The target is an aminotransferase from Mesorhizobium: MDRLDLIANAADMGDLLMAELKSLAKRFPFISDVRGKGLLLGAEMVADPDTLRPIAQAKKATQRLLDLAYERGLIIYGRKVKGGVDGDNFMVAPPMIVTREQVGEIVAIIGDSLQALAGELDLPVEG

The starting binder is a nanobody, numbered sequentially along its chain: QVQLVESGGGSVQPGESLRLSCQASGRLSGGGIMAWYRQAPGKQRELVARITGAGITRYGDSAWGRFTISRDNTRNTVYLQMTSLNVEDTAVYYCNGGFLNLFSPSGLDDYWGRGTQVTVSS

Predicted starting complex, target first:
Amino acid sequence: MDRLDLIANAADMGDLLMAELKSLAKRFPFISDVRGKGLLLGAEMVADPDTLRPIAQAKKATQRLLDLAYERGLIIYGRKVKGGVDGDNFMVAPPMIVTREQVGEIVAIIGDSLQALAGELDLPVEG
Amino acid sequence: QVQLVESGGGSVQPGESLRLSCQASGRLSGGGIMAWYRQAPGKQRELVARITGAGITRYGDSAWGRFTISRDNTRNTVYLQMTSLNVEDTAVYYCNGGFLNLFSPSGLDDYWGRGTQVTVSS
């Protein structure tokens, strides 16, 4: 794949991934923000989307989401939390050669993981 | 490191059943996507079945309706129950396990077993 094909794929798949993550945020209101550009995307998680009150640190929401995704076959990361004052988050940054099928699988696993997380931590789910 | 060890292969007659097992070790324990592939002589390797740590299954066309994949996470073992075997099922069956790893260059980390021979002949 030449450089222009990789650049075009990254743009197309990044747009798709952003749209899919924003759709997840509608289903999972504890996702307070989805941001990024191209294939470097991230999401924030809070206990109350109206006030942006953090999820209690003792619940380890970021680490638990990463573990749930791992159980389902997906390795993703979140930002490191220093001193316990940073919010919960996850990052989705697939390589530029990512395919449409892989984007679909990533989103499906993240959705299933968020559903399980919401059940474990009593977080809201719409629809 | 991850090791995948297949067992249960052998020779059977058409119409018989056989159960393959794959034991995973290392960092694949309790997670990942596990699969069975097969390769007959002169043919390309093809997906037979796959299963996630959460139990979600998917079957290749050749296996649909006759084979069942299942997973015992407490034993880190994946099974392929094969029924109504015919001579076209003769192949080396490979266990595969892995992850969609967004931080690897290919986006995929996977591991393969050595394979186990299944021979169906009258």
């Amino acid at each position: 794949m030449d450089r222009l094909d990789l650049i075009a794929n990254a743009a197309d798949m990044g747009d798709l991934l952003m749209a899919e993550l924003k759709s997840l945020a509608k289903r999972f209101p504890f996702i307070s923000d989805v941001r990024g550009k191209g294939l470097l995307l991230g999401a924030e998680m809070v206990a109350d989307p109206d006030t942006l009150r953090p999820i209690a640190q003792a619940k380890k929401a970021t680490q638990r989401l990463l573990d749930l995704a791992y159980e389902r076959g997906l390795i993703i990361y979140g930002r490191k939390v220093k001193g316990g004052v940073d919010g919960d988050n996850f990052m989705v940054a697939p390589p530029m050669i990512v395919t449409r099928e892989q984007v679909g699988e990533i989103v499906a696993i993240i959705g299933d993981s968020l559903q399980a997380l919401a059940g474990e931590l009593d977080l809201p789910v719409e629809g | 490191q991850v090791q995948l060890v297949e067992s249960g292969g052998g020779s059977v007659q058409p119409g018989e059943s056989l159960r393959l097992s794959c034991q995973a070790s290392g960092r694949l324990s309790g997670g990942g996507i596990m699969a069975w592939y097969r390769q007959a002589p002169g043919k390309q390797r093809e997906l037979v079945a796959r299963i996630t740590g959460a139990g979600i299954t998917r079957y290749g066309d050749s296996a649909w309706g006759r084979f069942t994949i299942s997973r015992d996470n407490t034993r880190n073992t994946v099974y392929l129950q094969m029924t109504s075997l015919n001579v076209e099922d003769t192949a080396v069956y490979y266990c595969n396990g892995g992850f969609l790893n967004l931080f690897s260059p290919s986006g995929l980390d996977d591991y393969w077993g050595r394979g186990t021979q299944v021979t169906v002949s009258s």

Every structure and binding outcome here comes from computation, not experiment.

What does Phe99Glu, in the binder's CDR3, do to the starting design? It is predicted to impair binding, so the start remains the reference, the best design so far. An aromatic ring gives way to a charged carboxylate, but neither design can be placed reliably on the target, so contacts cannot explain the result.

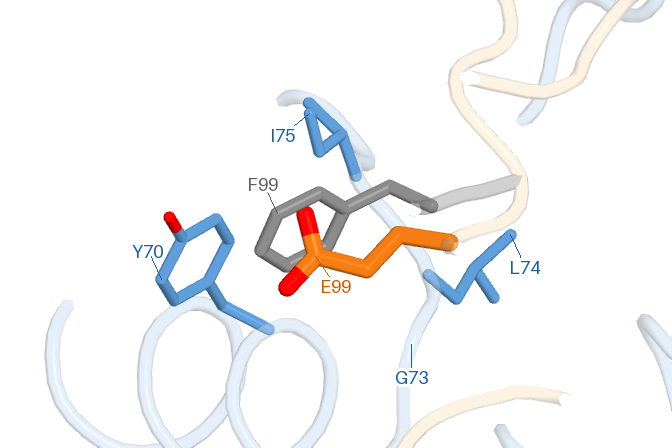
Phe99Glu is shown with the old side chain in gray, the new in orange, and target Tyr70, Gly73 and Ile75 in blue. Throughout, dashed lines are the polar contacts of just the one model drawn; the discussion ignores those that don't recur across predictions.

How does Leu102Tyr, also in CDR3, fare? Predicted binding is impaired. Tyrosine is bulkier and more polar than leucine, though its partners are unknown because the binder's placement stays uncertain.

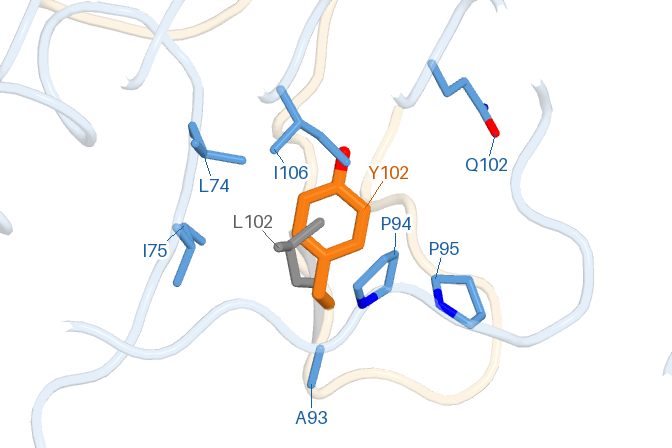
Leu102Tyr appears with target Leu74, Ala93 and Pro94.

What about Ala54Leu in CDR2? This mutation is also expected to impair binding. It adds hydrophobic bulk, with no dependable contacts before or after.

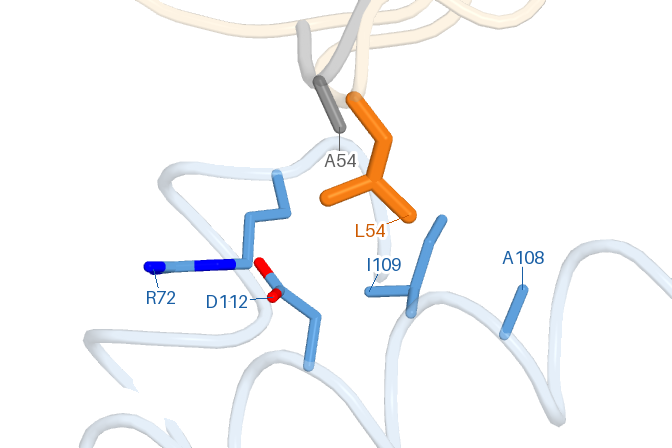
Ala54Leu is shown near target Arg72, Ile109 and Asp112, with the old binder superimposed on the new pose.

What follows from Arg50Tyr + Leu102Ile + Phe103Trp, spanning CDR2 and CDR3? The set is predicted to impair binding. It removes a positive charge, shifts a side-chain branch and enlarges a ring. The docking remains unresolved, and no single mutation can be blamed.

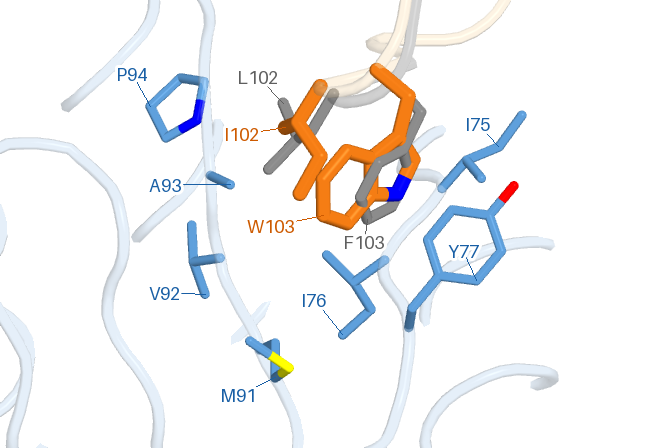
Leu102Ile and Phe103Trp are drawn with target Ile75, Ile76 and Tyr77.

How does Gly31Glu + Phe99Tyr + Leu102Tyr, in CDR1 and CDR3, compare with the reference? Modelled binding is impaired. A carboxylate and two hydroxyls are added, again without a trustworthy interface to inspect. Leu102Tyr is unfavorable alone and may contribute here.

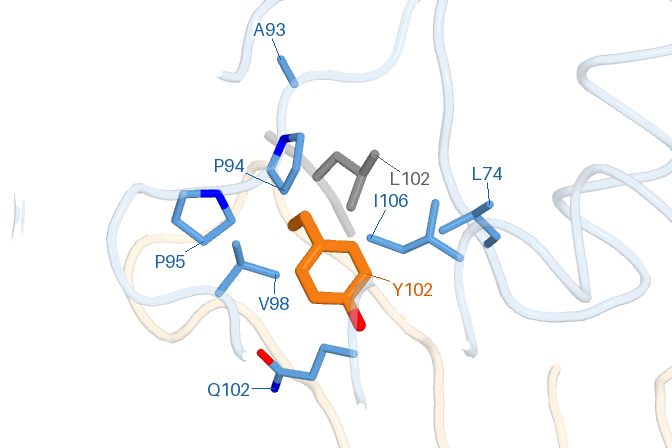
Leu102Tyr appears beside target Leu74, Pro94 and Ile106.

And Phe99Leu in CDR3? It is predicted to impair binding, leaving the start as the reference. Contacts remain uncertain, but since leucine is also nonpolar, hydrophobicity alone seems insufficient to replace phenylalanine.

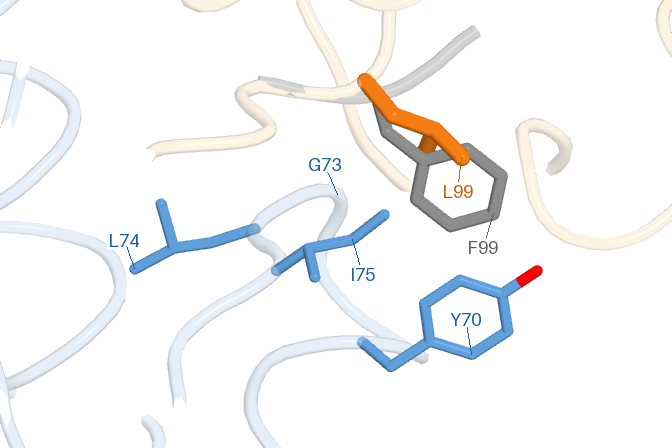
Phe99Leu is shown with target Tyr70, Gly73 and Ile75.

What happens with Thr52Gln in CDR2? This round is predicted to improve binding, and the variant becomes the reference. The binder now takes a definite position, with its Gln52 grazing target Arg72 and Ile109. Glutamine's longer reach may help, although such light contact hardly explains the whole change.

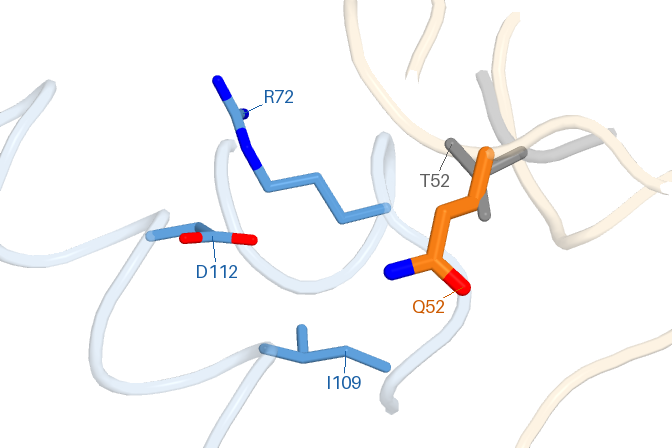
Thr52Gln is drawn with target Arg72, Ile109 and Asp112.

With Gln52 carried forward, what does Phe99Arg do in CDR3? It is expected to impair binding severely. In the reference, binder Phe99 rests against target Tyr70, Gly73 and Ile75; with arginine, no reliable placement remains. Alongside the glutamate and leucine results, this suggests that the patch prefers a flat, nonpolar ring.

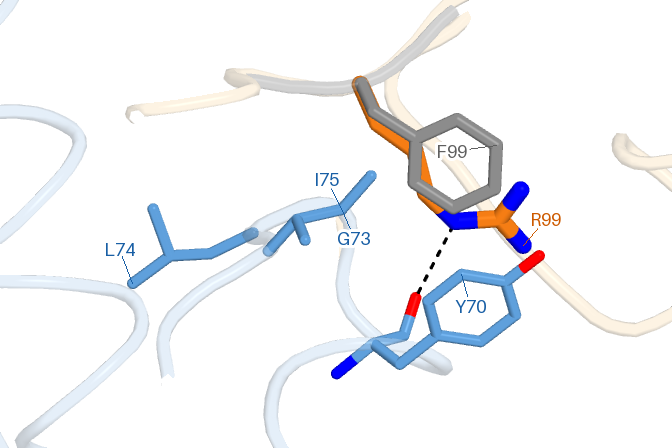
Phe99Arg appears with target Tyr70, Gly73 and Ile75.

How does Gly31Asn + Gln52Asp + Leu102His, one mutation in each CDR, turn out? Predicted binding is greatly impaired, and the docking becomes uncertain. Beforehand, binder Gly31 skims target Tyr70 and Glu71, and binder Gln52 makes only light contacts. Binder Leu102, however, nestles among target Leu74, Ile76, Val92, Ala93 and Pro94, with a backbone hydrogen bond to Ile75. Polar histidine plausibly suits that hydrophobic pocket poorly, though its effect is not isolated.

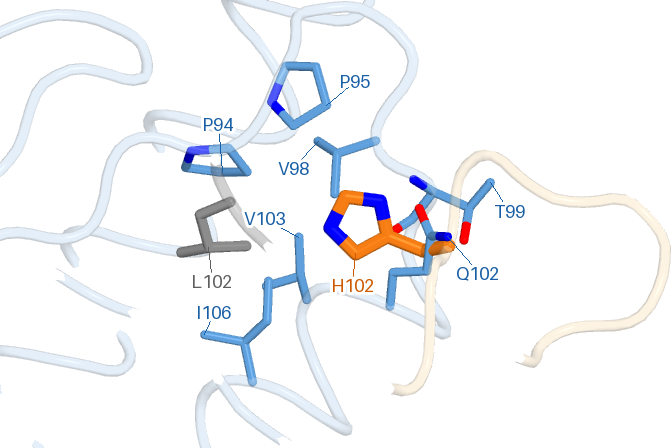
Leu102His is shown near target Pro94, Pro95 and Ile106, with the variant superimposed on the earlier pose.

What comes of Gly32Asn + Arg58Lys + Phe99Pro, again across all three CDRs? Together they are predicted to impair binding sharply. In the reference, binder Gly32 makes backbone hydrogen bonds with target Tyr70 and Glu71, while binder Arg58 has no consistent partner. The variant cannot be placed reliably. Proline removes the binder's Phe99 ring and constrains the backbone, and asparagine is less flexible than glycine, so either could be responsible.

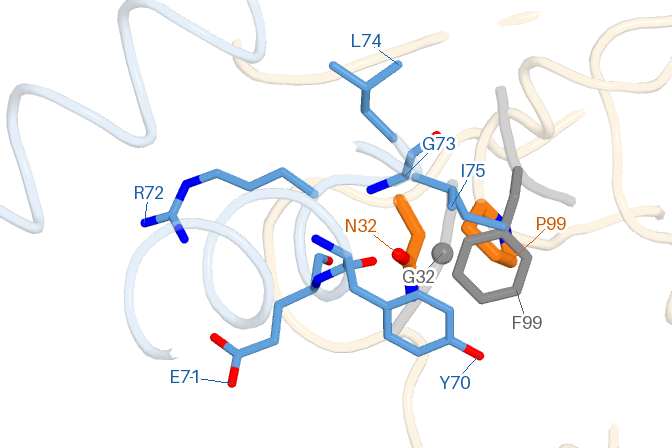
Phe99Pro and Gly32Asn are drawn with target Tyr70, Glu71, Gly73 and Ile75.

What about Gly32Ser alone in CDR1? This mutation greatly impairs predicted binding. The backbone hydrogen bonds to target Tyr70 and Glu71 give way to an ill-defined interface. The close approach probably needs glycine's small size or its unusual backbone angles.

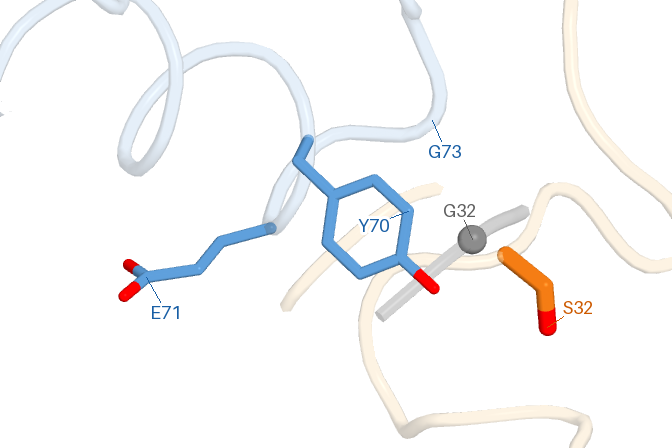
Gly32Ser appears beside target Tyr70, Glu71 and Gly73.

How does Gly30Arg, in the same loop, fare? It is predicted to improve binding and joins Gln52 in the reference. Binder Gly30 only brushes target Glu71, while arginine brushes both Tyr70 and Glu71. A positive charge near that glutamate may help, but no salt bridge is seen, so the explanation is tentative.

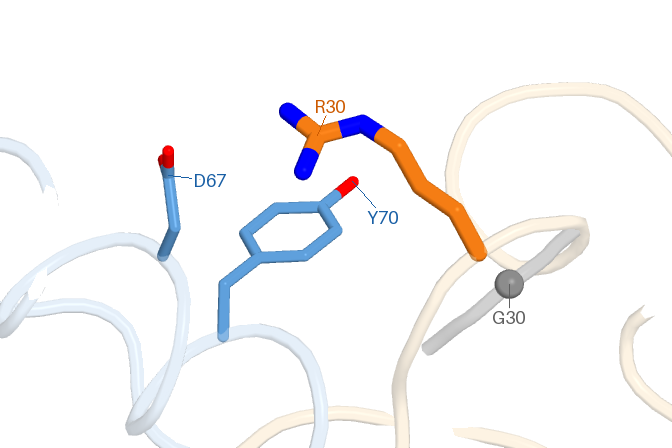
Gly30Arg is shown with target Asp67 and Tyr70.

What is the effect of Arg27Val + Gln52Tyr + Leu100His, in CDR1, CDR2 and CDR3 respectively? The combination is predicted to improve binding greatly, and all three mutations enter the reference. Binder Val27 keeps the backbone hydrogen bond that arginine makes to target Tyr70. Binder Gln52, by now packed against target Arg72 and Ile109, becomes a tyrosine lying against Glu105 and Ile109.

Binder His100 retains leucine's backbone hydrogen bonds with target Gly73 and Ile75 and its packing against Leu74 and Glu105. It adds contact with target Gln102 and Ile106 and a hydrogen bond to Glu105, suggesting that a polar ring suits this partly polar site. Elsewhere, binder Gly53 gains a backbone hydrogen bond with target Arg72, and binder Ala54 gains packing and a backbone hydrogen bond with target Asp112. Binder Gly32 loses its bond to target Tyr70. The credit belongs to the set as a whole.

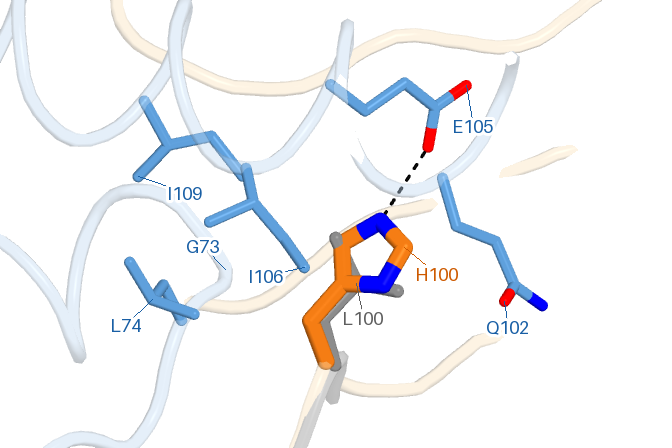
Leu100His is drawn with target Leu74, Gln102, Glu105 and Ile106.

Where does Ile33Leu + Tyr52Lys + Pro105Met, one in each CDR, lead? Computed binding is strongly impaired. In the reference, binder Ile33 leans on target Gly73, binder Tyr52 covers target Glu105 and Ile109, and binder Pro105 just reaches target Pro95 and Ile97. The variant has no dependable placement. Losing the aromatic surface, altering the branching or loosening CDR3 could each matter.

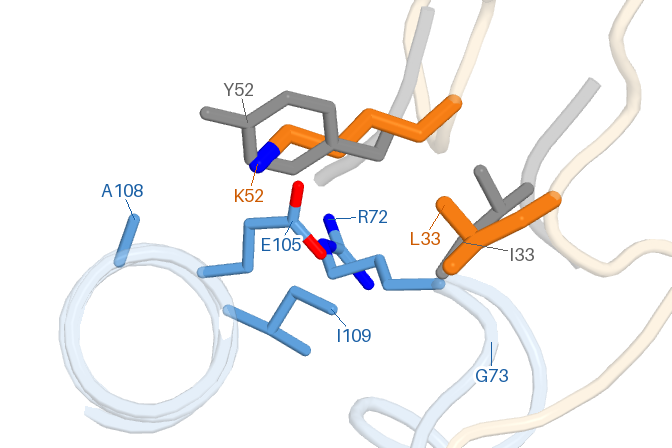
Tyr52Lys and Ile33Leu appear with target Gly73, Glu105 and Ile109.

What does Gly31Pro + Tyr52Thr + Gly53Arg do in CDR1 and CDR2? It is expected to impair binding greatly, and the interface becomes uncertain. Proline stiffens a position that skims target Tyr70 and Glu71, and threonine removes the ring facing target Glu105 and Ile109. Arginine may crowd the backbone hydrogen bond between binder Gly53 and target Arg72. These effects cannot be separated.

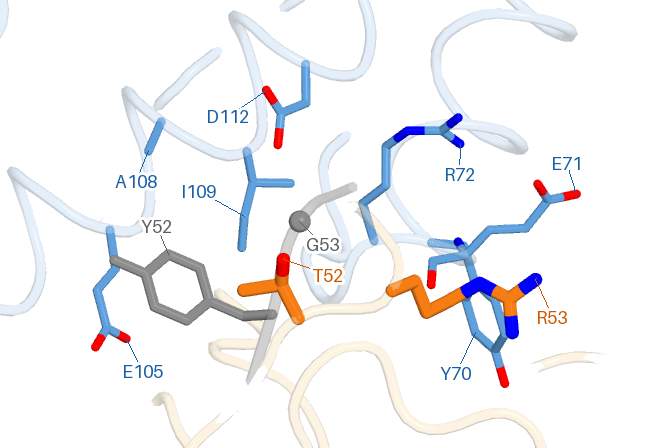
Tyr52Thr and Gly53Arg are shown near target Arg72, Glu105 and Ile109, with the variant superimposed on the earlier pose.

The best design overall carries Arg27Val + Gly30Arg + Thr52Tyr + Leu100His and is predicted to bind far better than the start: QVQLVESGGGSVQPGESLRLSCQASGVLSRGGIMAWYRQAPGKQRELVARIYGAGITRYGDSAWGRFTISRDNTRNTVYLQMTSLNVEDTAVYYCNGGFHNLFSPSGLDDYWGRGTQVTVSS

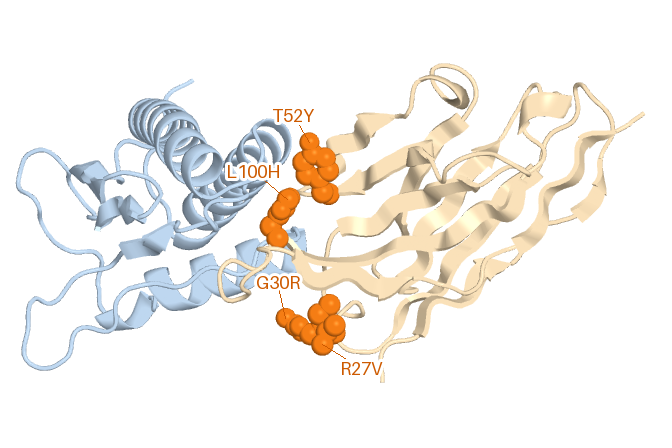
The final complex shows the target in pale blue and the binder in pale orange, with side chains that differ from the start as orange spheres.

The predictions favor a binder whose backbone hydrogen-bonds along the target's Tyr70 to Ile75 stretch, here through binder positions 27, 32, 53, 100 and 102. In CDR3, they favor phenylalanine at 99 against target Tyr70 and Ile75, and leucine at 102 in the hydrophobic pocket, with binder Phe103 covering target Ile75 to Tyr77.

Facing the target helix, the favored design offers polar rings, Tyr52 and His100, and positive charges: binder Arg50 forms a salt bridge with target Glu105, and binder Arg58 with Glu101 and Glu105. Arginine is also favored at binder position 30, against target Tyr70.

The predictions argue against replacing binder Phe99, adding a side chain at Gly32, or putting tyrosine at 102 or leucine at 54. Keeping binder Gly31, Tyr52 and Gly53 also looks prudent, though that evidence comes only from combined mutations.